Side-chain substitutions in a minibinder for a Hyphobacterium NlpC/P60 family protein

The starting design was a 66-residue minibinder with two helices, and it could not be placed reliably on its target, an NlpC/P60 family protein from Hyphobacterium sp. (possibly a single domain of it). All structures were predicted, and every outcome was computed from their interfaces rather than measured.

Target sequence: MTRRTDIIEEARRWIGTPYRRGASVRGAGCDCVGLVRGVWRACCGREPHPLPEYVSRPQGNELAEQLSKYCAVRAAADCQPGDILVFQWSVGSPPGHCAILCRPDSMVHSYAMRSVTETALTRWWRRRLVAGFAFPGNHVSWDN

Starting binder sequence: SDLRERLERLEKEFEKFQAPIAVAAQPLDDDVDEDDDDIFDAFDAVVNKVMKKYEKKFKKLRKKLQ

Here is the predicted structure of the unmutated complex.
Amino acid sequence: MTRRTDIIEEARRWIGTPYRRGASVRGAGCDCVGLVRGVWRACCGREPHPLPEYVSRPQGNELAEQLSKYCAVRAAADCQPGDILVFQWSVGSPPGHCAILCRPDSMVHSYAMRSVTETALTRWWRRRLVAGFAFPGNHVSWDN
Amino acid sequence: SDLRERLERLEKEFEKFQAPIAVAAQPLDDDVDEDDDDIFDAFDAVVNKVMKKYEKKFKKLRKKLQ
């Protein structure tokens, strides 16, 4: 079952996972893509391969392009809890960060020097939100 | 190869930049801070300069790996 609630619950189980570049092991280590990959495996089955090996560097639109092959794409204004959020670090830069939207105003993500945490989806982040992506099998409404 | 090690060093250097940005992006108050536009503009200018620096470094190194 890949309903939005299951995705959010799984993302929150990752809170406390140390940052580790290239990793995707709940409790032991992950980076921002690794969190998305782990939640994908838990809620949606086998993760698509290959997602970009490492996305915390400027790489053009490769992350968004790969996600668009497997996910319904959402404009920044239409993102809903359970969606993957993809950010640029500055306006006009290639996307370089991602998170999972948990409430309309919060997200769970992993970034360097921290463990996975739930933080506010502030105006600063919203200005840098490139797009959202619904996990596969994730419906726009709760029962569809 | 030495190129893979250089890529990893560059990624670690870039990660050191990302953490301060992510921390600074967390608000003291999440509702609205309309008086912060000058602060955000100055912060954005610094971030843009650093992002351009790393985009060039990664592009150059990626070409060597091809």
């Amino acid at each position: 079952m890949t309903r939005r609630t299951d995705i959010i619950e799984e993302a929150r189980r990752w809170i406390g996972t140390p940052y580790r570049r290239g990793a995707s092991v709940r409790g032991a280590g992950c980076d921002c893509v690794g969190l998305v990959r782990g939640v994908w495996r838990a809620c949606c089955g086998r993760e698509p391969h290959p997602l970009p090996e490492y996305v915390s560097r400027p790489q053009g639109n490769e992350l968004a392009e790969q996600l668009s092959k497997y996910c319904a794409v959402r404009a920044a204004a239409d993102c809903q809890p359970g969606d993957i959020l993809v950010f640029q670090w500055s306006v006009g830069s290639p996307p370089g960060h991602c998170a999972i939207l948990c409430r309309p105003d919060s997200m769970v993500h992993s970034y360097a020097m921290r463990s996975v945490t739930e933080t506010a989806l502030t105006r600063w982040w919203r200005r840098r939100l490139v797009a959202g992506f619904a996990f596969p099998g994730n419906h726009v409404s709760w029962d569809n | 190869s030495d190129l893979r090690e250089r890529l990893e060093r560059l990624e670690k250097e870039f990660e050191k930049f990302q953490a301060p940005i992510a921390v600074a992006a967390q608000p003291l108050d999440d509702d609205v801070d309309e008086d912060d536009d000058d602060i955000f503009d100055a912060f954005d200018a610094v971030v843009n300069k650093v992002m351009k620096k790393y985009e060039k470094k990664f592009k150059k190194l990626r070409k060597k790996l091809q």

Each round altered the incumbent, meaning the best binder up to that point.

Round 1 introduced F40L and M51F, both in the binder's second helix, and the design ranked far higher. A well-defined complex emerged, with L40 lying against the target's helical R123, W124 and R127, and F51 against its loop residues P58, W89, S90 and S93. Proline and tryptophan are good partners for an aromatic ring, which may have helped to anchor the helix, although neither substitution could be credited alone. Both were carried forward.

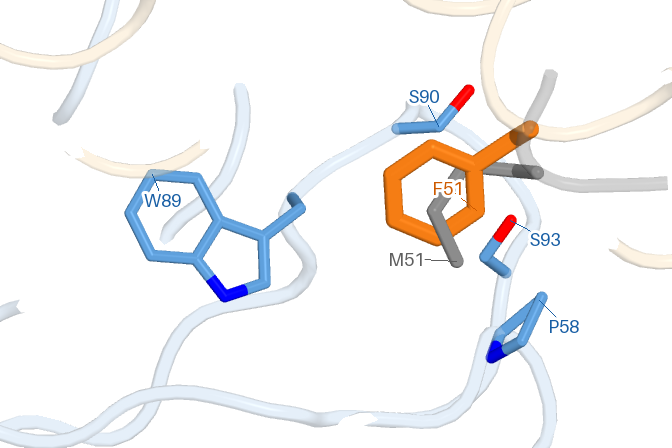
M51F is shown with target P58, W89, S90 and S93, with the old side chain in gray, the new one in orange and target residues in blue. In every panel, a dashed line is a polar contact in that particular model; a bond that most other predictions lack is treated as absent in the text.

In round 2, V23L in the first helix and F51L in the second left the design far behind in the prediction. Binder V23 had only grazed target Y111 and R114, whereas F51 had rested on the patch around P58 and W89. Afterwards the binder had no dependable placement. Losing the flat ring was a plausible cause, though the larger residue at 23 may have contributed, and the pair was dropped.

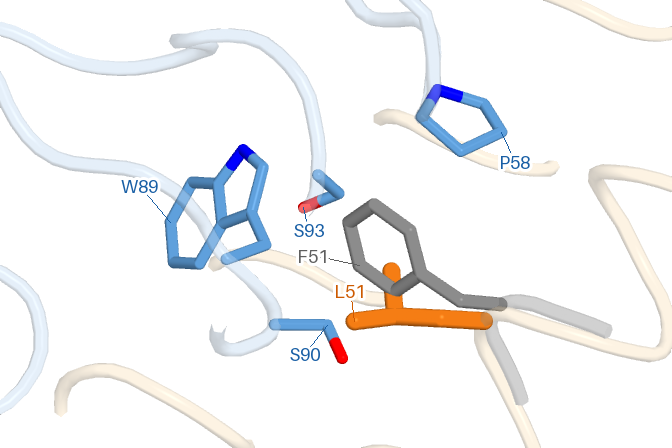
F51L is shown with target P58, W89, S90 and S93.

Round 3 combined F17W and P20R in the first helix and outperformed the incumbent in silico. Neither position touched the target consistently, before or after. Elsewhere, binder K16 reached target M113, D44 formed a hydrogen bond to target W124 and V47 leaned on the same tryptophan, while Q18 left target Y111 and A112. Proline cannot donate a backbone hydrogen bond, so its removal may have let the helix settle differently. Both substitutions were kept.

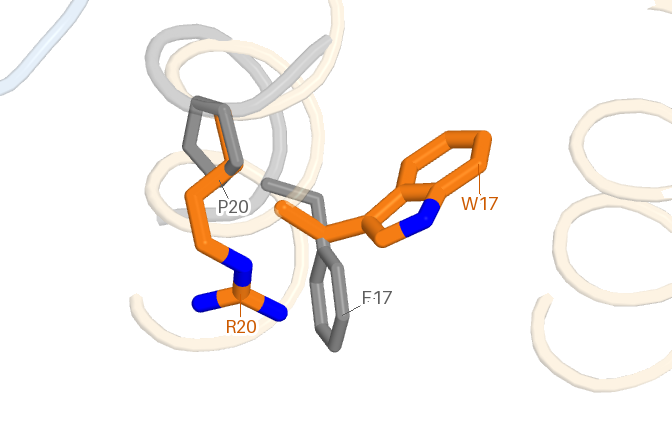
F17W and P20R are shown, with no target residue near enough to draw.

Round 4 paired E15Y in the first helix with D44T in the second, which was expected to reduce affinity greatly. Binder E15 had made a hydrogen bond to target Y19 and a salt bridge to R21, and had touched S56. D44 had bridged target R127 and R128 alongside its bond to W124. With both acids gone, the model no longer settled on a binding position, suggesting that at least one was important opposite these arginines. The incumbent stood.

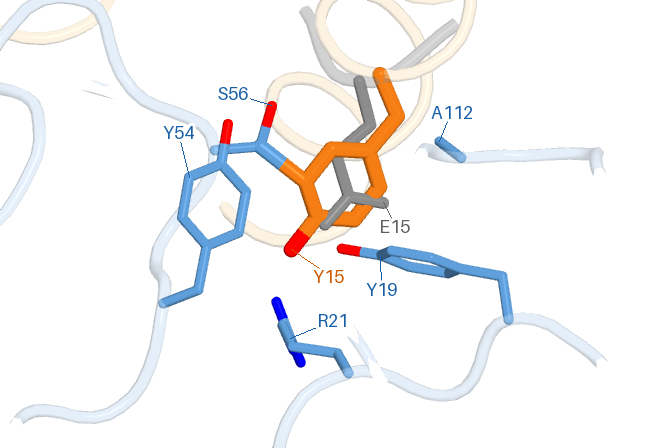
E15Y is shown with target Y19, R21, Y54, S56 and A112.

The second-helix substitutions of round 5, D37I and F51W, ranked lower and were discarded. Binder I37 still touched target R123 but could not reproduce the aspartate's salt bridge. W51 met the same residues as F51, so its larger ring found no new partner. Binder A25 also lost target T122 and W125, and P27 lost A120, despite gains for the first helix at target S56 and W89. Either the missing charge or the added bulk could have been responsible.

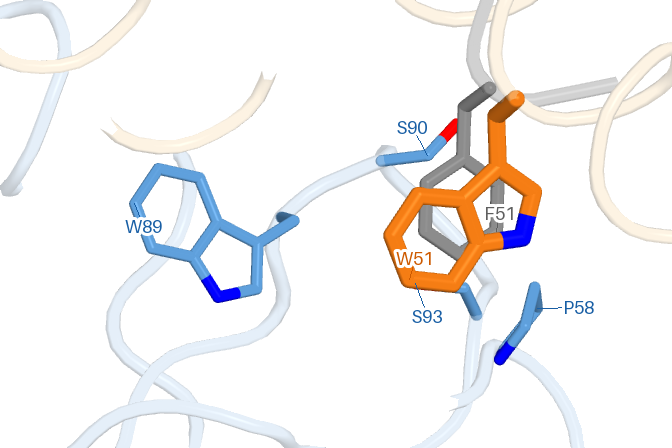
F51W is shown with target P58, W89, S90 and S93.

With Q26D in the first helix and the reversion L40F, the round 6 design underperformed in silico and was set aside. Binder Q26 had lain on the target's strand residue T119, whereas the shorter aspartate only brushed T119, A120 and T122. F40 kept target R123 and W124 but missed R127, perhaps because leucine fitted that helical surface better. A25 and P27 lost the same contacts as in round 5, while binder D29 reached target T122.

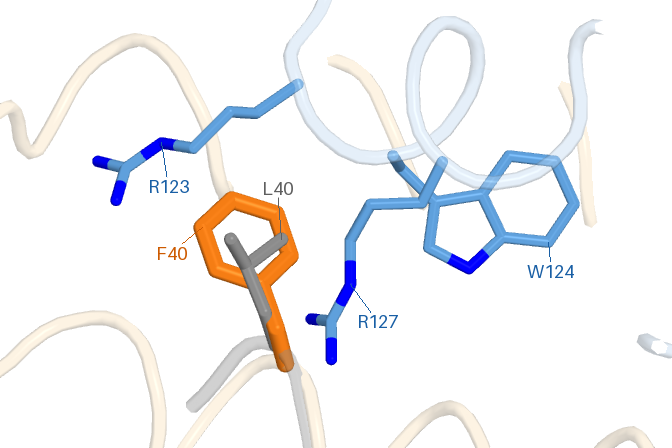
L40F is shown with target R123, W124 and R127.

Round 7 tested P27L, in the first helix, with the reversion F51M, a combination predicted to be damaging. Binder P27 had sat against target A120 and T122, where leucine made no lasting contact. M51 retained target P58, W89 and S90 but not S93, and binder D35 lost a backbone hydrogen bond to target R123. Both sites appeared to fit less closely, and neither substitution was retained.

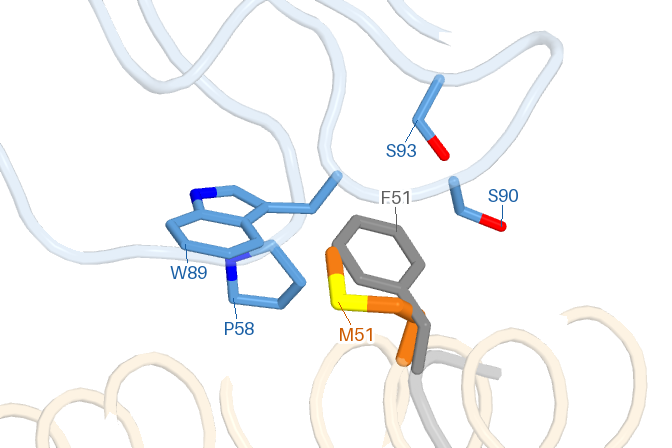
F51M is shown with target P58, W89, S90 and S93.

Round 8 made the single substitution A22I in the first helix and came out ahead in the prediction. Binder A22 had touched target Y111 and W125, and isoleucine kept both while extending to W89. The larger hydrophobic side chain probably filled the space among these aromatic rings more completely. Binder D29 also gained target T122 and a hydrogen bond to the R123 backbone. A25 and P27 gave up the same contacts as in rounds 5 and 6, so those contacts appeared dispensable. This design became the incumbent.

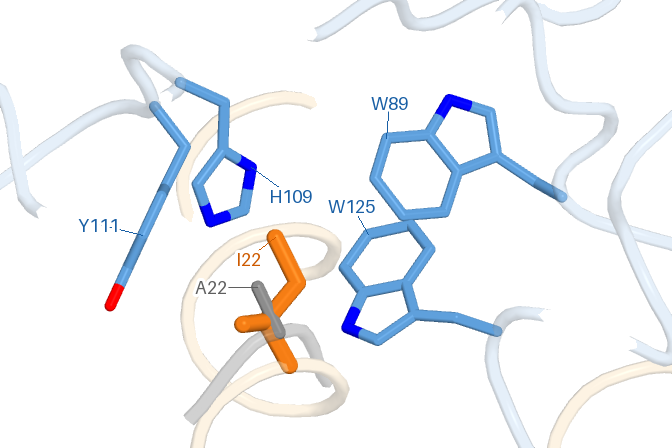
A22I is shown with target W89, H109, Y111 and W125.

In round 9, V23A and L40I were together expected to reduce affinity. Alanine gave up the faint contact of binder V23 with target Y111 and R114. L40 now lay on target W124 and R127, but I40 reached only R127, and binder E11 no longer rested against target R57. Isoleucine branches closer to the backbone than leucine, which may have kept it from the tryptophan. The incumbent was unchanged.

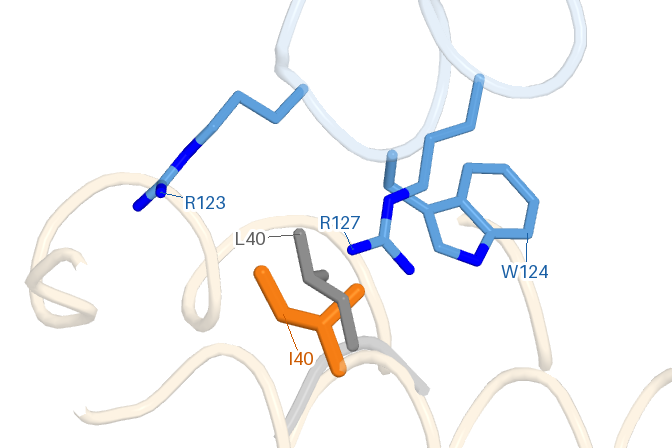
L40I is shown with target R123, W124 and R127.

V47E and F51S, both in the second helix, were tried in round 10 and ranked far lower. Binder V47 had been at the margin of target W89 and R128, and glutamate added a salt bridge to R128 and a hydrogen bond to W124. However, D44 lost its own bond to W124, binder I21 left target W89, and the small S51 merely skimmed W89 and S90. The new polar contacts apparently did not compensate for the lost packing, and the pair was rejected.

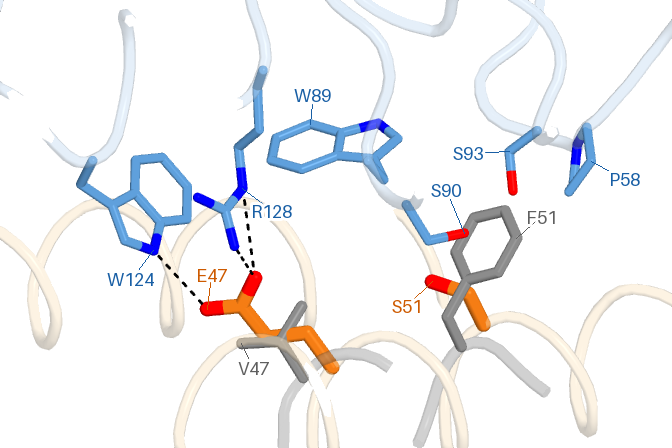
F51S and V47E are shown with target P58, W89, S90, S93, W124 and R128.

Round 11 brought Q18R into the first helix and F51D into the second, and the design came out behind in the prediction. Binder R18 preserved the glutamine's contact with target W89 and added hydrogen bonds to target Y54 and the S56 backbone. D51 traded aromatic packing for a salt bridge to target R57 and a hydrogen bond to S90. Binder E11 shifted from target R57 to S56, and F14 lost target P58. Polar bonds again seemed a poor exchange for covering this patch, and neither change was kept.

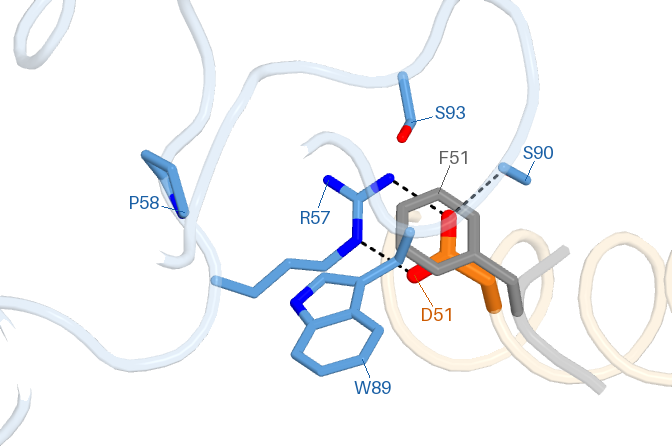
F51D is shown with target R57, P58, W89, S90 and S93.

The lone substitution of round 12, E34D in the second helix, was predicted to be tolerated, with essentially no change in rank. Neither acid engaged the target consistently, so shortening the side chain presumably had little to disturb. The incumbent kept E34.

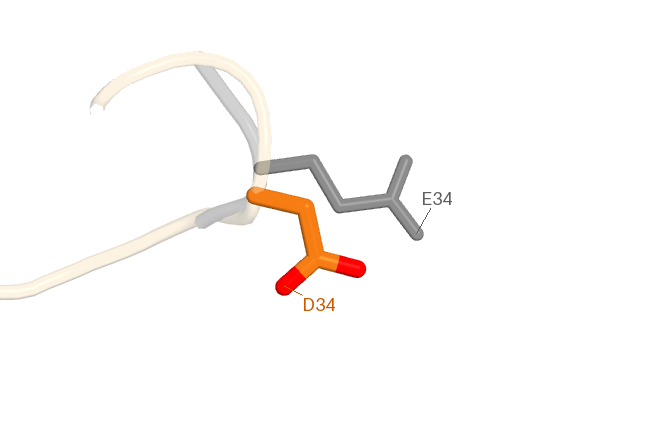
E34D is shown, with no target residue within drawing range.

Round 13 placed E15W and Q26N in the first helix and underperformed by a wide margin in silico. Binder W15 lay against target Y19 and A112 but lacked the glutamate's hydrogen bond to Y19 and salt bridge to R21. N26 sat more firmly on target T119 than glutamine had and made a hydrogen bond to W125. Among other shifts, binder K16 left target M113 and binder A19 left Y111. As in round 4, the result was consistent with a need for an acid at 15, and the design was not adopted.

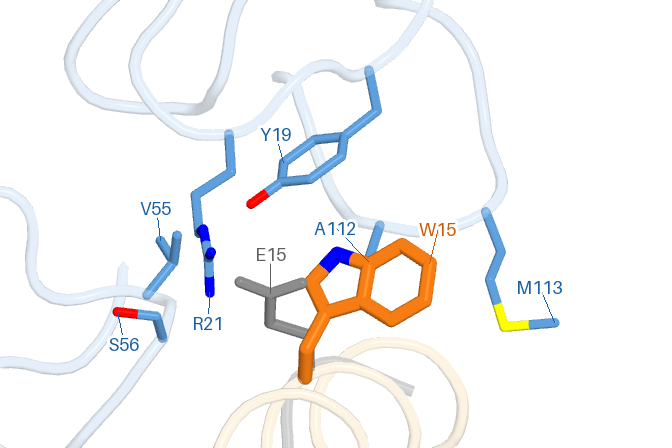
E15W is shown with target Y19, R21, V55, S56, A112 and M113.

In round 14, R62A near the end of the second helix ranked about level with the incumbent. Binder R62 had touched target Q59 and alanine did not, implying that this peripheral contact contributed little. The arginine stayed.

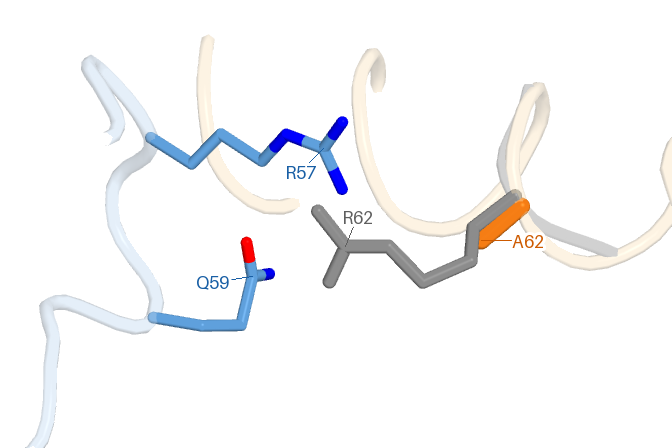
R62A is shown with target R57 and Q59.

Round 15 joined D44F and Y54F in the binder's second helix and was predicted to be severely damaging. F44 lay against target R128 but forfeited the hydrogen bond to W124 and the salt bridges to R127 and R128. Binder D37 also lost its bridge to R127. Binder position 54 only grazed target P58 with either ring, making the loss of D44 the likelier cause. Both substitutions were discarded.

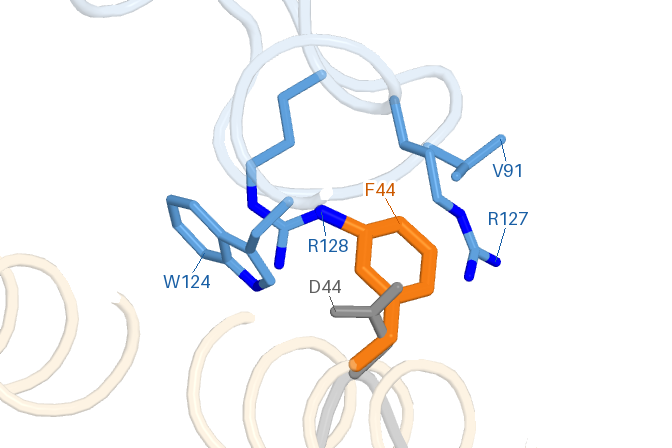
D44F is shown with target V91, W124, R127 and R128.

D29V, in the first helix, neither raised nor lowered the ranking appreciably in round 16. Valine stayed on target T122 but lost the aspartate's contact with R123, including the hydrogen bond to its backbone. The backbone of binder E34 bonded to target R123 instead, possibly offsetting the loss. D29 was retained.

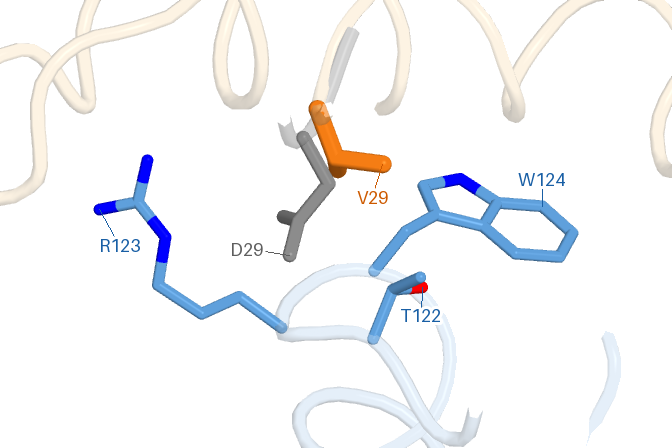
D29V is shown with target T122, R123 and W124.

The best design overall was that of round 8, carrying F17W, P20R, A22I, F40L and M51F. It ranked far higher than the start and had a confidently predicted interface.

Final binder sequence: SDLRERLERLEKEFEKWQARIIVAAQPLDDDVDEDDDDILDAFDAVVNKVFKKYEKKFKKLRKKLQ

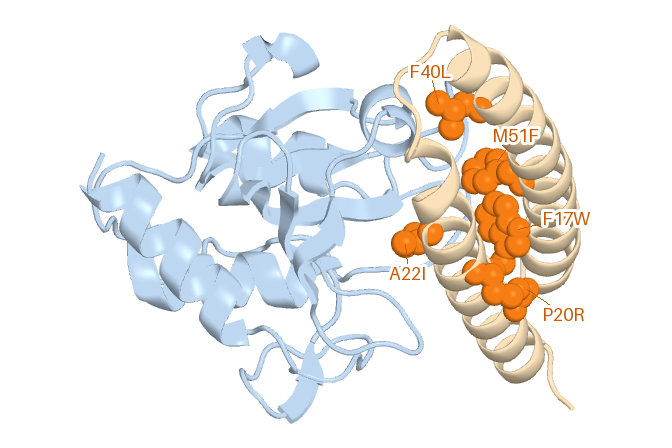
The whole final complex is shown with the target in pale blue, the binder in pale orange and the side chains that differ from the start as orange spheres.

For this target, the predictions favored a hydrophobic center flanked by acids. Isoleucine at binder position 22, against target W89, Y111 and W125, was the only gain traced to a single substitution, so the other preferences were inferred from paired changes and contacts. They pointed to phenylalanine at 51 over target P58 and W89, and leucine at 40 against W124 and R127. Binder F14 and F58 added cover on target P58, as did binder I21 and F43 on W124, though these were never varied. Around this center, the models favored binder E15 opposite target Y19 and R21, and D44 opposite W124, R127 and R128, with binder E11, D37 and D41 also pairing with target arginines. Away from the contacts, W17 and R20 were favored as a pair.

The predictions argued against removing the charge at binder positions 15 or 44, and against exchanging F51 for a polar, aliphatic or bulkier residue, even where new hydrogen bonds or salt bridges formed. Designs with phenylalanine or isoleucine in place of L40 also ranked lower, whereas positions 29, 34 and 62 tolerated the substitutions tried.